Interviewer: A tryptophan on a target loop lies right against this nanobody. The target is MutT, a NUDIX-family 8-oxo-dGTP pyrophosphatase from Rhodanobacteraceae, with this sequence: MNGIDAQRLRRAVRDLADPPAGDGWNTADLADALGDGPLRQAAVLVPFVRRGDDLSVLFTRRAGHLRTHAGQVSFPGGAIDADDADAVAAALRETEEETGILPADVEPFGFLDGFDTVSGYHVFPVTGFVRGGYLLRMQEAEVDEVFEVPLDFLLAPVNLRRERIDWRGKARTIYAYEWEGRRIWGATAAMLKNLIDRLERSA

The starting nanobody, numbered sequentially rather than by an antibody scheme, is: QVQLQESGGGLVQPGGSLRLSCAASGSTFADLILGWYRQPPGKQREWVATILDTGRTIYADSVKGRFAISRDNAKNTVYLQMNDLKPEDTAVYYCNAFGSGGQSWGQGTQVTVSS

Predicted structure:
Amino acid sequence: MNGIDAQRLRRAVRDLADPPAGDGWNTADLADALGDGPLRQAAVLVPFVRRGDDLSVLFTRRAGHLRTHAGQVSFPGGAIDADDADAVAAALRETEEETGILPADVEPFGFLDGFDTVSGYHVFPVTGFVRGGYLLRMQEAEVDEVFEVPLDFLLAPVNLRRERIDWRGKARTIYAYEWEGRRIWGATAAMLKNLIDRLERSA
Amino acid sequence: QVQLQESGGGLVQPGGSLRLSCAASGSTFADLILGWYRQPPGKQREWVATILDTGRTIYADSVKGRFAISRDNAKNTVYLQMNDLKPEDTAVYYCNAFGSGGQSWGQGTQVTVSS
């Protein structure tokens, strides 16, 4: 699926005026694992960087000294604070805090589908274009690395690894990528799979 | 890659107790989701208990109130305390870990509840 451009991405995602509502795509799968009560809200930026006529996707790697999730590759993001106007504001704030990429360098354009984490968050994945000349000021206490992967790599079916696992007695498929010694997996890979599925549906 | 080794199985009378241990190596233990599964004689492997990286515990209905899963991140070890054991708890018990490297399994430890 070569040559996916910005126009095609805009058609594949939910409009900014139509944020994901209700259950996430995996809510039924996690129902028994999550406690009662409302999930906490989180937002991530799914950042598409313009590189000439091509696009790449930007990721962070958590600092290796952190107590949890050390070295994990993810999108920039975190909990939605009471002071955030919405999920888009939260995604932009967390991106600036972690990477130094300014909100002015990001053009949000939509959402992927919402989903739940086993840690008790409902996640809003905000899609945005990032100016190719962005400047980094990483929060080094939290982030070891910011890197980009070509969108064409992520969309090529041969690069998406599928694994069968047993999740509390139920068979599940999980997804991963390997890029230059980095493993993209878990929720991050699941969001990329959701993007692929939406691209296929909007063809 | 995570390596897992169970211990603590054995023969026990109904109503008795055992504590299973599973030592992990080869990965950052604090990030793992850990669990216990069991395979009774002649049956399919079934889920018993899970402990999340957050410390939250989840149990199969058949063991709630009798079994307790716990973790000691300093020792890279997950435990299953089994109380009020019944003949139907007889099985090979497997430790399981899920994390960045995927899912890993131990070799299993036999628990026999005999009356």

How do they meet?

Designer: That tryptophan, Trp167, touches the binder's Ile33. Nearby, binder Tyr37 and Gln103 hydrogen-bond to the target's backbone, and CDR3 covers target Ile165 and Trp185. CDR2 reaches target Ala33, His69 and Ser119. All structures and outcomes here are computed predictions, not measurements.

Interviewer: The first trial combines binder Ile33 to Pro, Ile58 to Phe and Gly99 to Arg. Is that bad news for binding?

Designer: Yes, very bad news in the prediction, with no reliable pose. Originally Ile33 rests on target Trp167, Ile58 meets target Ala33 and Arg168, and Gly99 grazes target Trp185. Proline could distort CDR1, or the larger side chains could crowd the interface. The starting design remains the baseline.

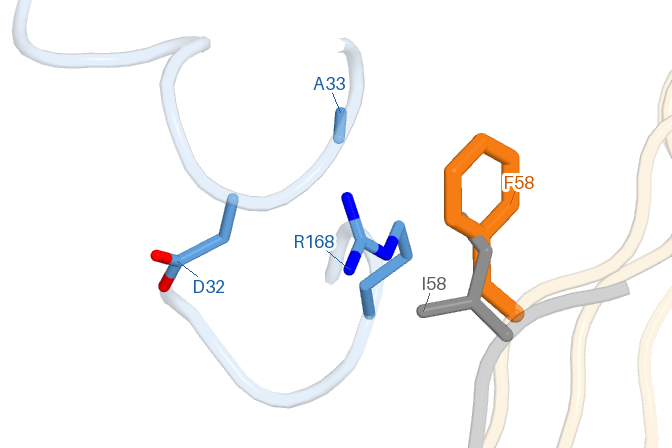
Ile58 to Phe near target Asp32, Ala33 and Arg168, with the old side chain gray, the new one orange and target residues blue. Only one of the repeated predictions is pictured each time, with dashes for its possible hydrogen bonds; the description keeps to bonds found in a majority of the models.

Interviewer: What's the binding outcome of Phe98 to Ile, in CDR3?

Designer: A predicted improvement. Phenylalanine touches target Ile165, Ile174 and Trp185, whereas isoleucine keeps Ile165 and reaches Trp167. Binder Thr50 also settles against Trp167, although Asp31 loses its hydrogen bond to the target. A smaller, branched hydrophobe may let the surfaces fit more closely. Ile98 joins the baseline.

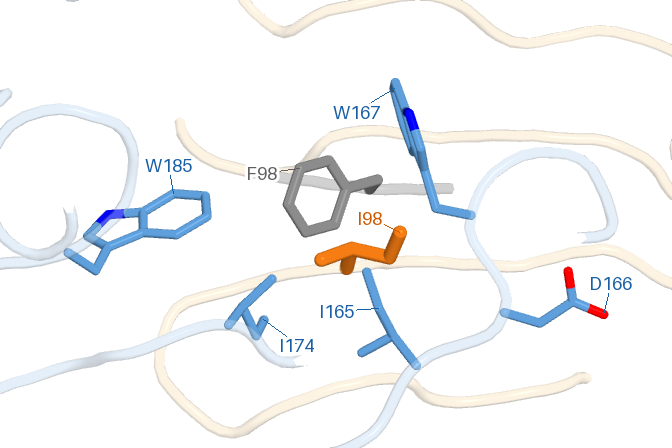
Phe98 to Ile among target Ile165, Trp167, Ile174 and Trp185.

Interviewer: Would Thr54 to Ser, in CDR2, be a step backward?

Designer: No, computationally it's more like standing still. Threonine now leans on target His69, while serine only brushes Thr68. Its missing methyl group apparently matters little. The baseline keeps threonine.

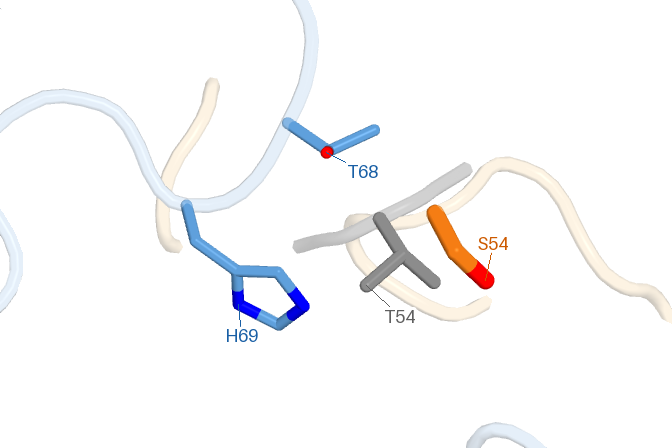
Thr54 to Ser beside target Thr68 and His69.

Interviewer: Are Asp53 to Pro and Ser100 to Pro together bad news?

Designer: No, the prediction is good news. In CDR2, position 53 trades a hydrogen bond with target His69 for nonpolar contact with Val118. In CDR3, Pro100 stays against target Trp185 and bonds to Arg183 through its backbone, replacing serine's side-chain bond. Prolines may steady these loops, though neither can be credited separately. Both enter the baseline.

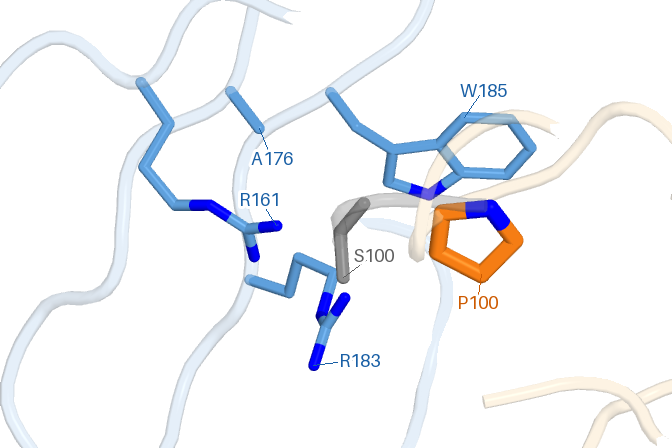
Ser100 to Pro near target Arg183 and Trp185.

Interviewer: What comes of Arg56 to Gln with Ile98 to Asp?

Designer: A large predicted reduction, and no trustworthy pose. Binder Arg56 in CDR2 bonds to the backbone of target Ala33, while Ile98 lies against target Ile165. A charge on that hydrophobic patch is a plausible culprit, but the arginine goes too. Neither mutation is kept.

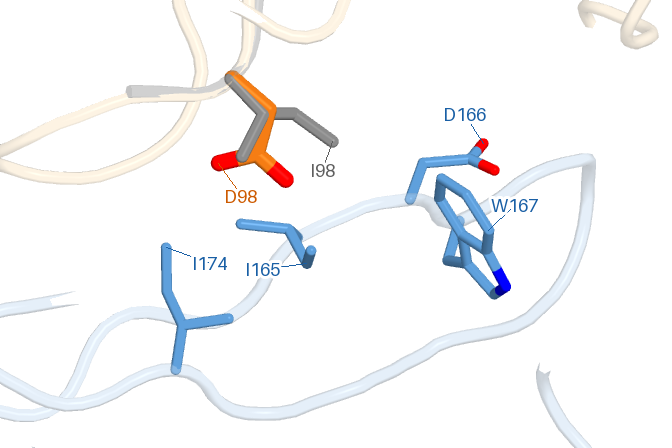
Ile98 to Asp, laid onto the earlier pose, near target Ile165, Asp166 and Trp167.

Interviewer: Would Ala30 to Ser, Thr50 to Val and Ile58 to Asp set the binder back?

Designer: Yes, predicted binding worsens. Ser30 in CDR1 gains only a glancing touch on target His69. In CDR2, Val50 fits against target Trp167 and Arg168, which threonine only skims, and Asp58 exchanges contact with target Ala33 for a salt bridge to Arg168. That bridge may not repay the lost hydrophobic contact. The baseline stands.

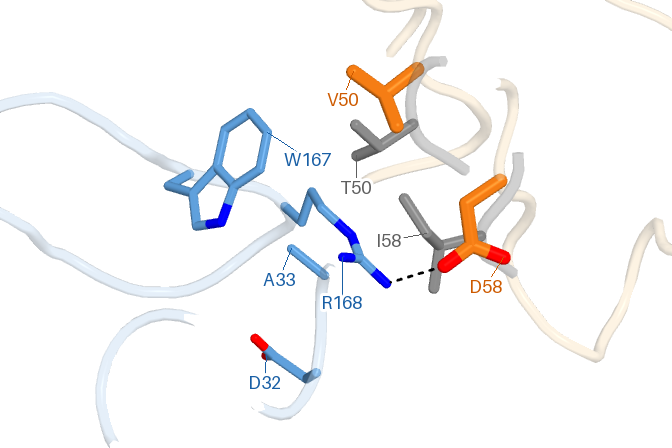
Ile58 to Asp and Thr50 to Val near target Ala33, Trp167 and Arg168.

Interviewer: Is Leu52 to Glu with Gly101 to Leu bad news?

Designer: Yes, according to the prediction. Glu52 presses on target Val118, which leucine only grazes, and Leu101 reaches target Arg161 and Arg183. Meanwhile, binder Arg56 lets go of target Ala33. Placing a charge against valine, or losing glycine's flexibility, might outweigh the new contacts. Both are dropped.

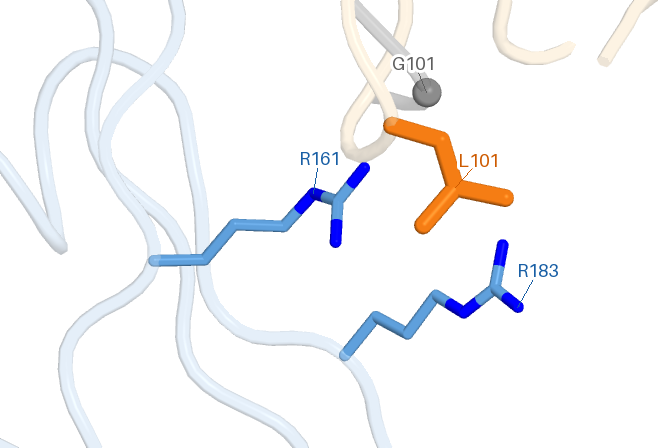
Gly101 to Leu beside target Arg161 and Arg183.

Interviewer: What's the outcome of Ala30 to Ser, Thr54 to Glu and Gly101 to Ser?

Designer: No meaningful predicted shift. Position 54 leaves target Ser119 and hydrogen-bonds to His69, while both serines barely reach the target. Binder Pro100 loses its bond to target Arg183, so gains and losses may cancel. The baseline is unchanged.

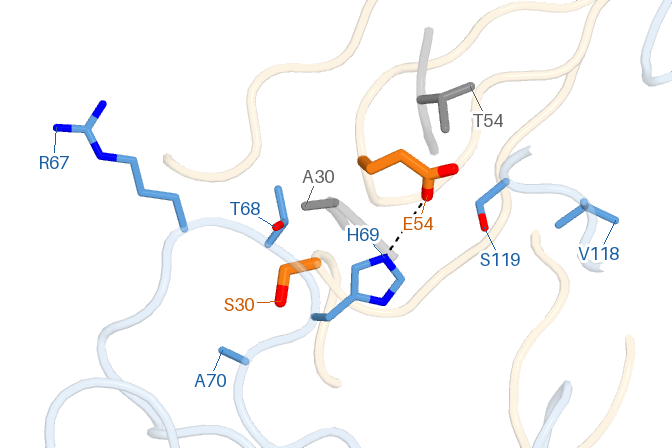
Thr54 to Glu and Ala30 to Ser near target His69, Ala70 and Ser119.

Interviewer: Would Pro53 to Val, Arg56 to Ile and Ile98 to Val be a step backward?

Designer: Yes, modelled binding worsens. The pose shifts, and position 53 loses target Val118. Ile56 lies on target Ser119, giving up arginine's contacts with Ala33 and Leu34, while the shorter Val98 still meets target Ile165. With the whole binder moving, the loss can't be assigned to one mutation. None is retained.

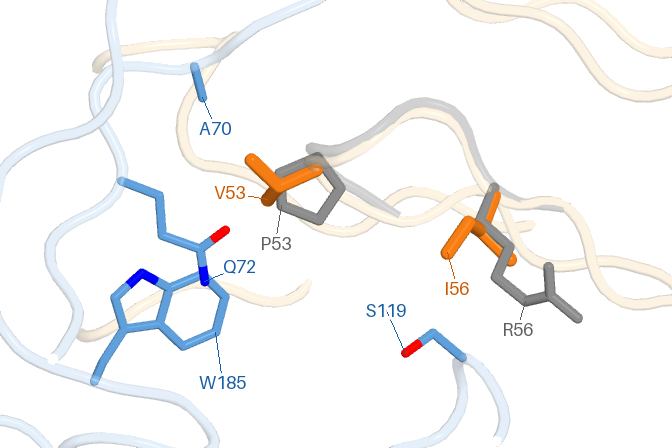
Arg56 to Ile and Pro53 to Val, with the old binder laid onto the new pose, near target Ala70, Ser119 and Trp185.

Interviewer: Are Gly99 to Val and Gly102 to Tyr bad news?

Designer: Yes, predicted binding falls sharply, with no dependable pose. These CDR3 glycines lightly touch the target, Gly99 at Trp185 and Gly102 at Glu163 and Ile174. The loop may need their small size or their freedom to bend. The baseline keeps both.

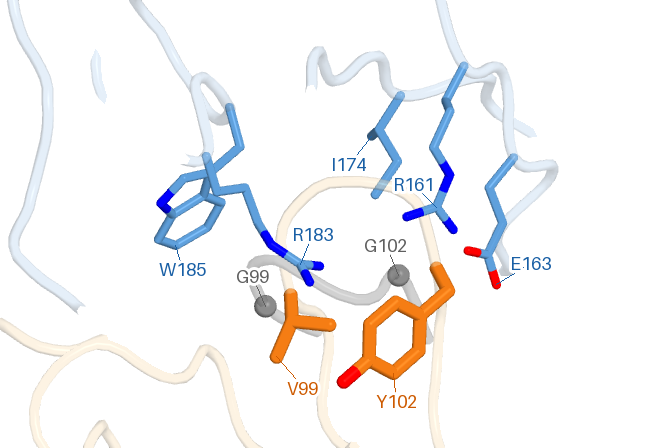
Gly102 to Tyr and Gly99 to Val, laid onto the earlier pose, near target Glu163, Ile174 and Trp185.

Interviewer: What results from Asp31 to Ser, Pro100 to Ser and Gln103 to Glu?

Designer: A large predicted reduction. Position 31 in CDR1 has little contact either way. Ser100 loses proline's bond to target Arg183 and only skims Trp185. Glu103 in CDR3 keeps the bond to target Asp166's backbone but loses the one to Glu163. Those acidic neighbours may repel it. All three are discarded.

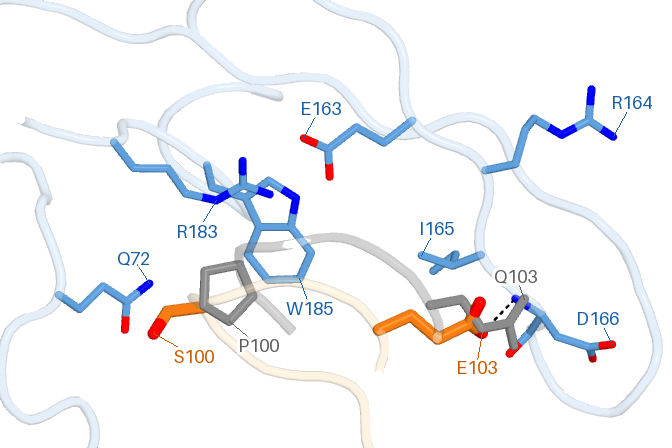
Gln103 to Glu and Pro100 to Ser near target Glu163, Asp166, Arg183 and Trp185.

Interviewer: Would Thr54 to Asp, Ile58 to Asp and Gln103 to Glu be a step backward?

Designer: Yes, a long one in the prediction, leaving no convincing pose. Acids replace residues touching target Ser119, Ala33 and Asp166, respectively. Asp58 and Glu103 each appear in an earlier losing combination, which casts suspicion on them without isolating either. The baseline holds.

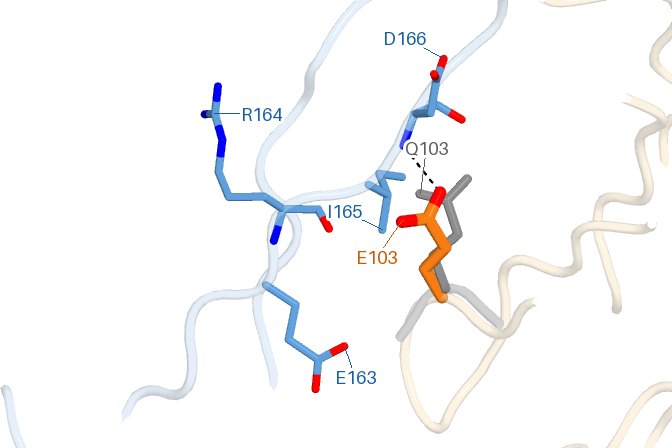
Gln103 to Glu beside target Glu163, Ile165 and Asp166.

Interviewer: Is Thr54 to Glu alone bad news?

Designer: No, it's predicted to be neither good nor bad. Glutamate rests on target Ser119 as threonine does, this time without bonding to His69. The position seems to tolerate a charge. Threonine stays.

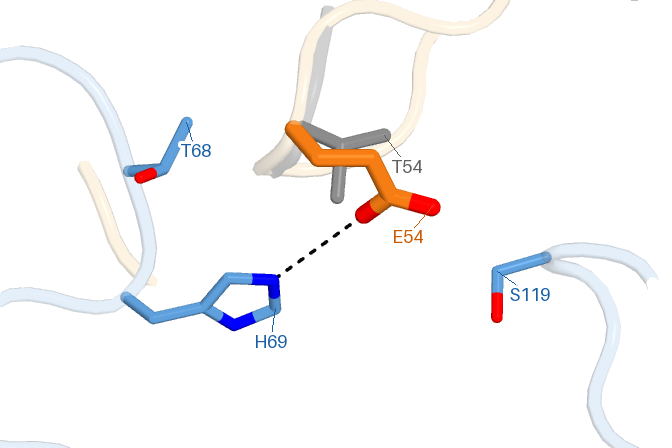
Thr54 to Glu, with the old binder laid onto the new pose, near target Thr68, His69 and Ser119.

Interviewer: And the outcome of Thr54 to Asn?

Designer: No meaningful shift in predicted binding. Asparagine only brushes target Val118 and Ser119, suggesting that threonine's closer contact with Ser119 contributes little. The baseline is unchanged.

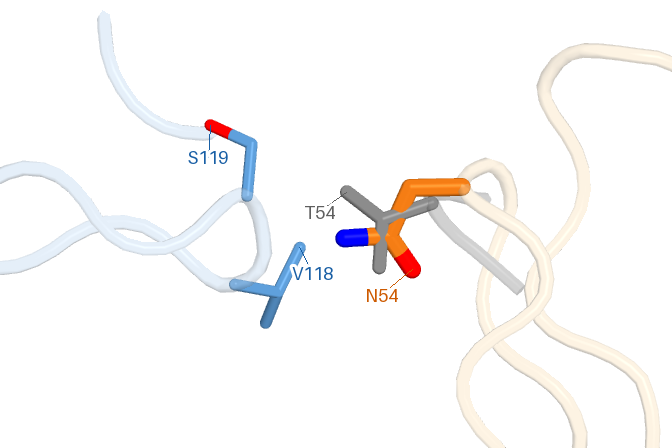
Thr54 to Asn beside target Val118 and Ser119.

Interviewer: Would Thr50 to Val, Thr54 to Glu and Arg56 to Ile be a step backward?

Designer: No, a predicted step forward. Val50 firms up contact with target Trp167 and Arg168, and Glu54 moves from target Ser119 to bond with His69. Ile56 leaves target Ala33 and Leu34 for Val118 and Ser119. Framework Trp47 gains a bond to target Arg168's backbone, though Pro100 loses its bond to Arg183.

Glu54 alone is neutral, so better hydrophobic packing is a reasonable inference. Yet Val50 and Ile56 each appear in a losing trial, so their neighbours may matter. All three are kept.

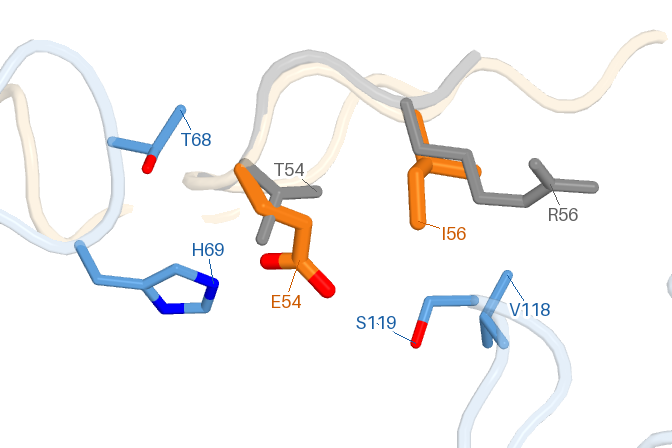
Arg56 to Ile and Thr54 to Glu, with the old binder laid onto the new pose, near target His69, Val118 and Ser119.

Interviewer: Which design is best overall?

Designer: This one, predicted to bind far better than the start, with a confidently modelled interface. It carries Val50, Pro53, Glu54, Ile56, Ile98 and Pro100: QVQLQESGGGLVQPGGSLRLSCAASGSTFADLILGWYRQPPGKQREWVAVILPEGITIYADSVKGRFAISRDNAKNTVYLQMNDLKPEDTAVYYCNAIGPGGQSWGQGTQVTVSS

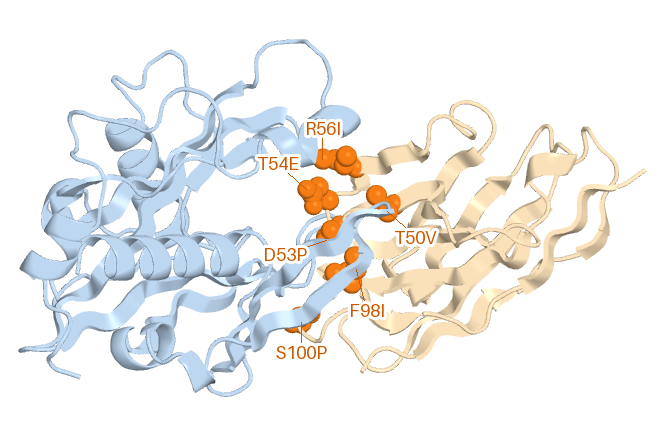
The whole final complex, with the target pale blue, the binder pale orange and side chains that differ from the start as orange spheres.

Interviewer: So what does this target want from a binder?

Designer: The predictions favor compact hydrophobic side chains: binder Ile98 on target Ile165, Ile33 and Val50 on Trp167, and Leu52 and Ile56 on Val118. Binder Ile58 covers target Ala33 and Arg168. Tyr37, Trp47 and neutral Gln103 supply hydrogen bonds to the target's backbone at Asp166 and Arg168. Prolines at binder positions 53 and 100 are favored as a pair, while position 54 accepts several polar residues.

They disfavor combinations that put acids at binder positions 52, 58, 98 or 103, or bulk in place of the CDR3 glycines. Those warnings come from grouped mutations, so individual blame remains uncertain.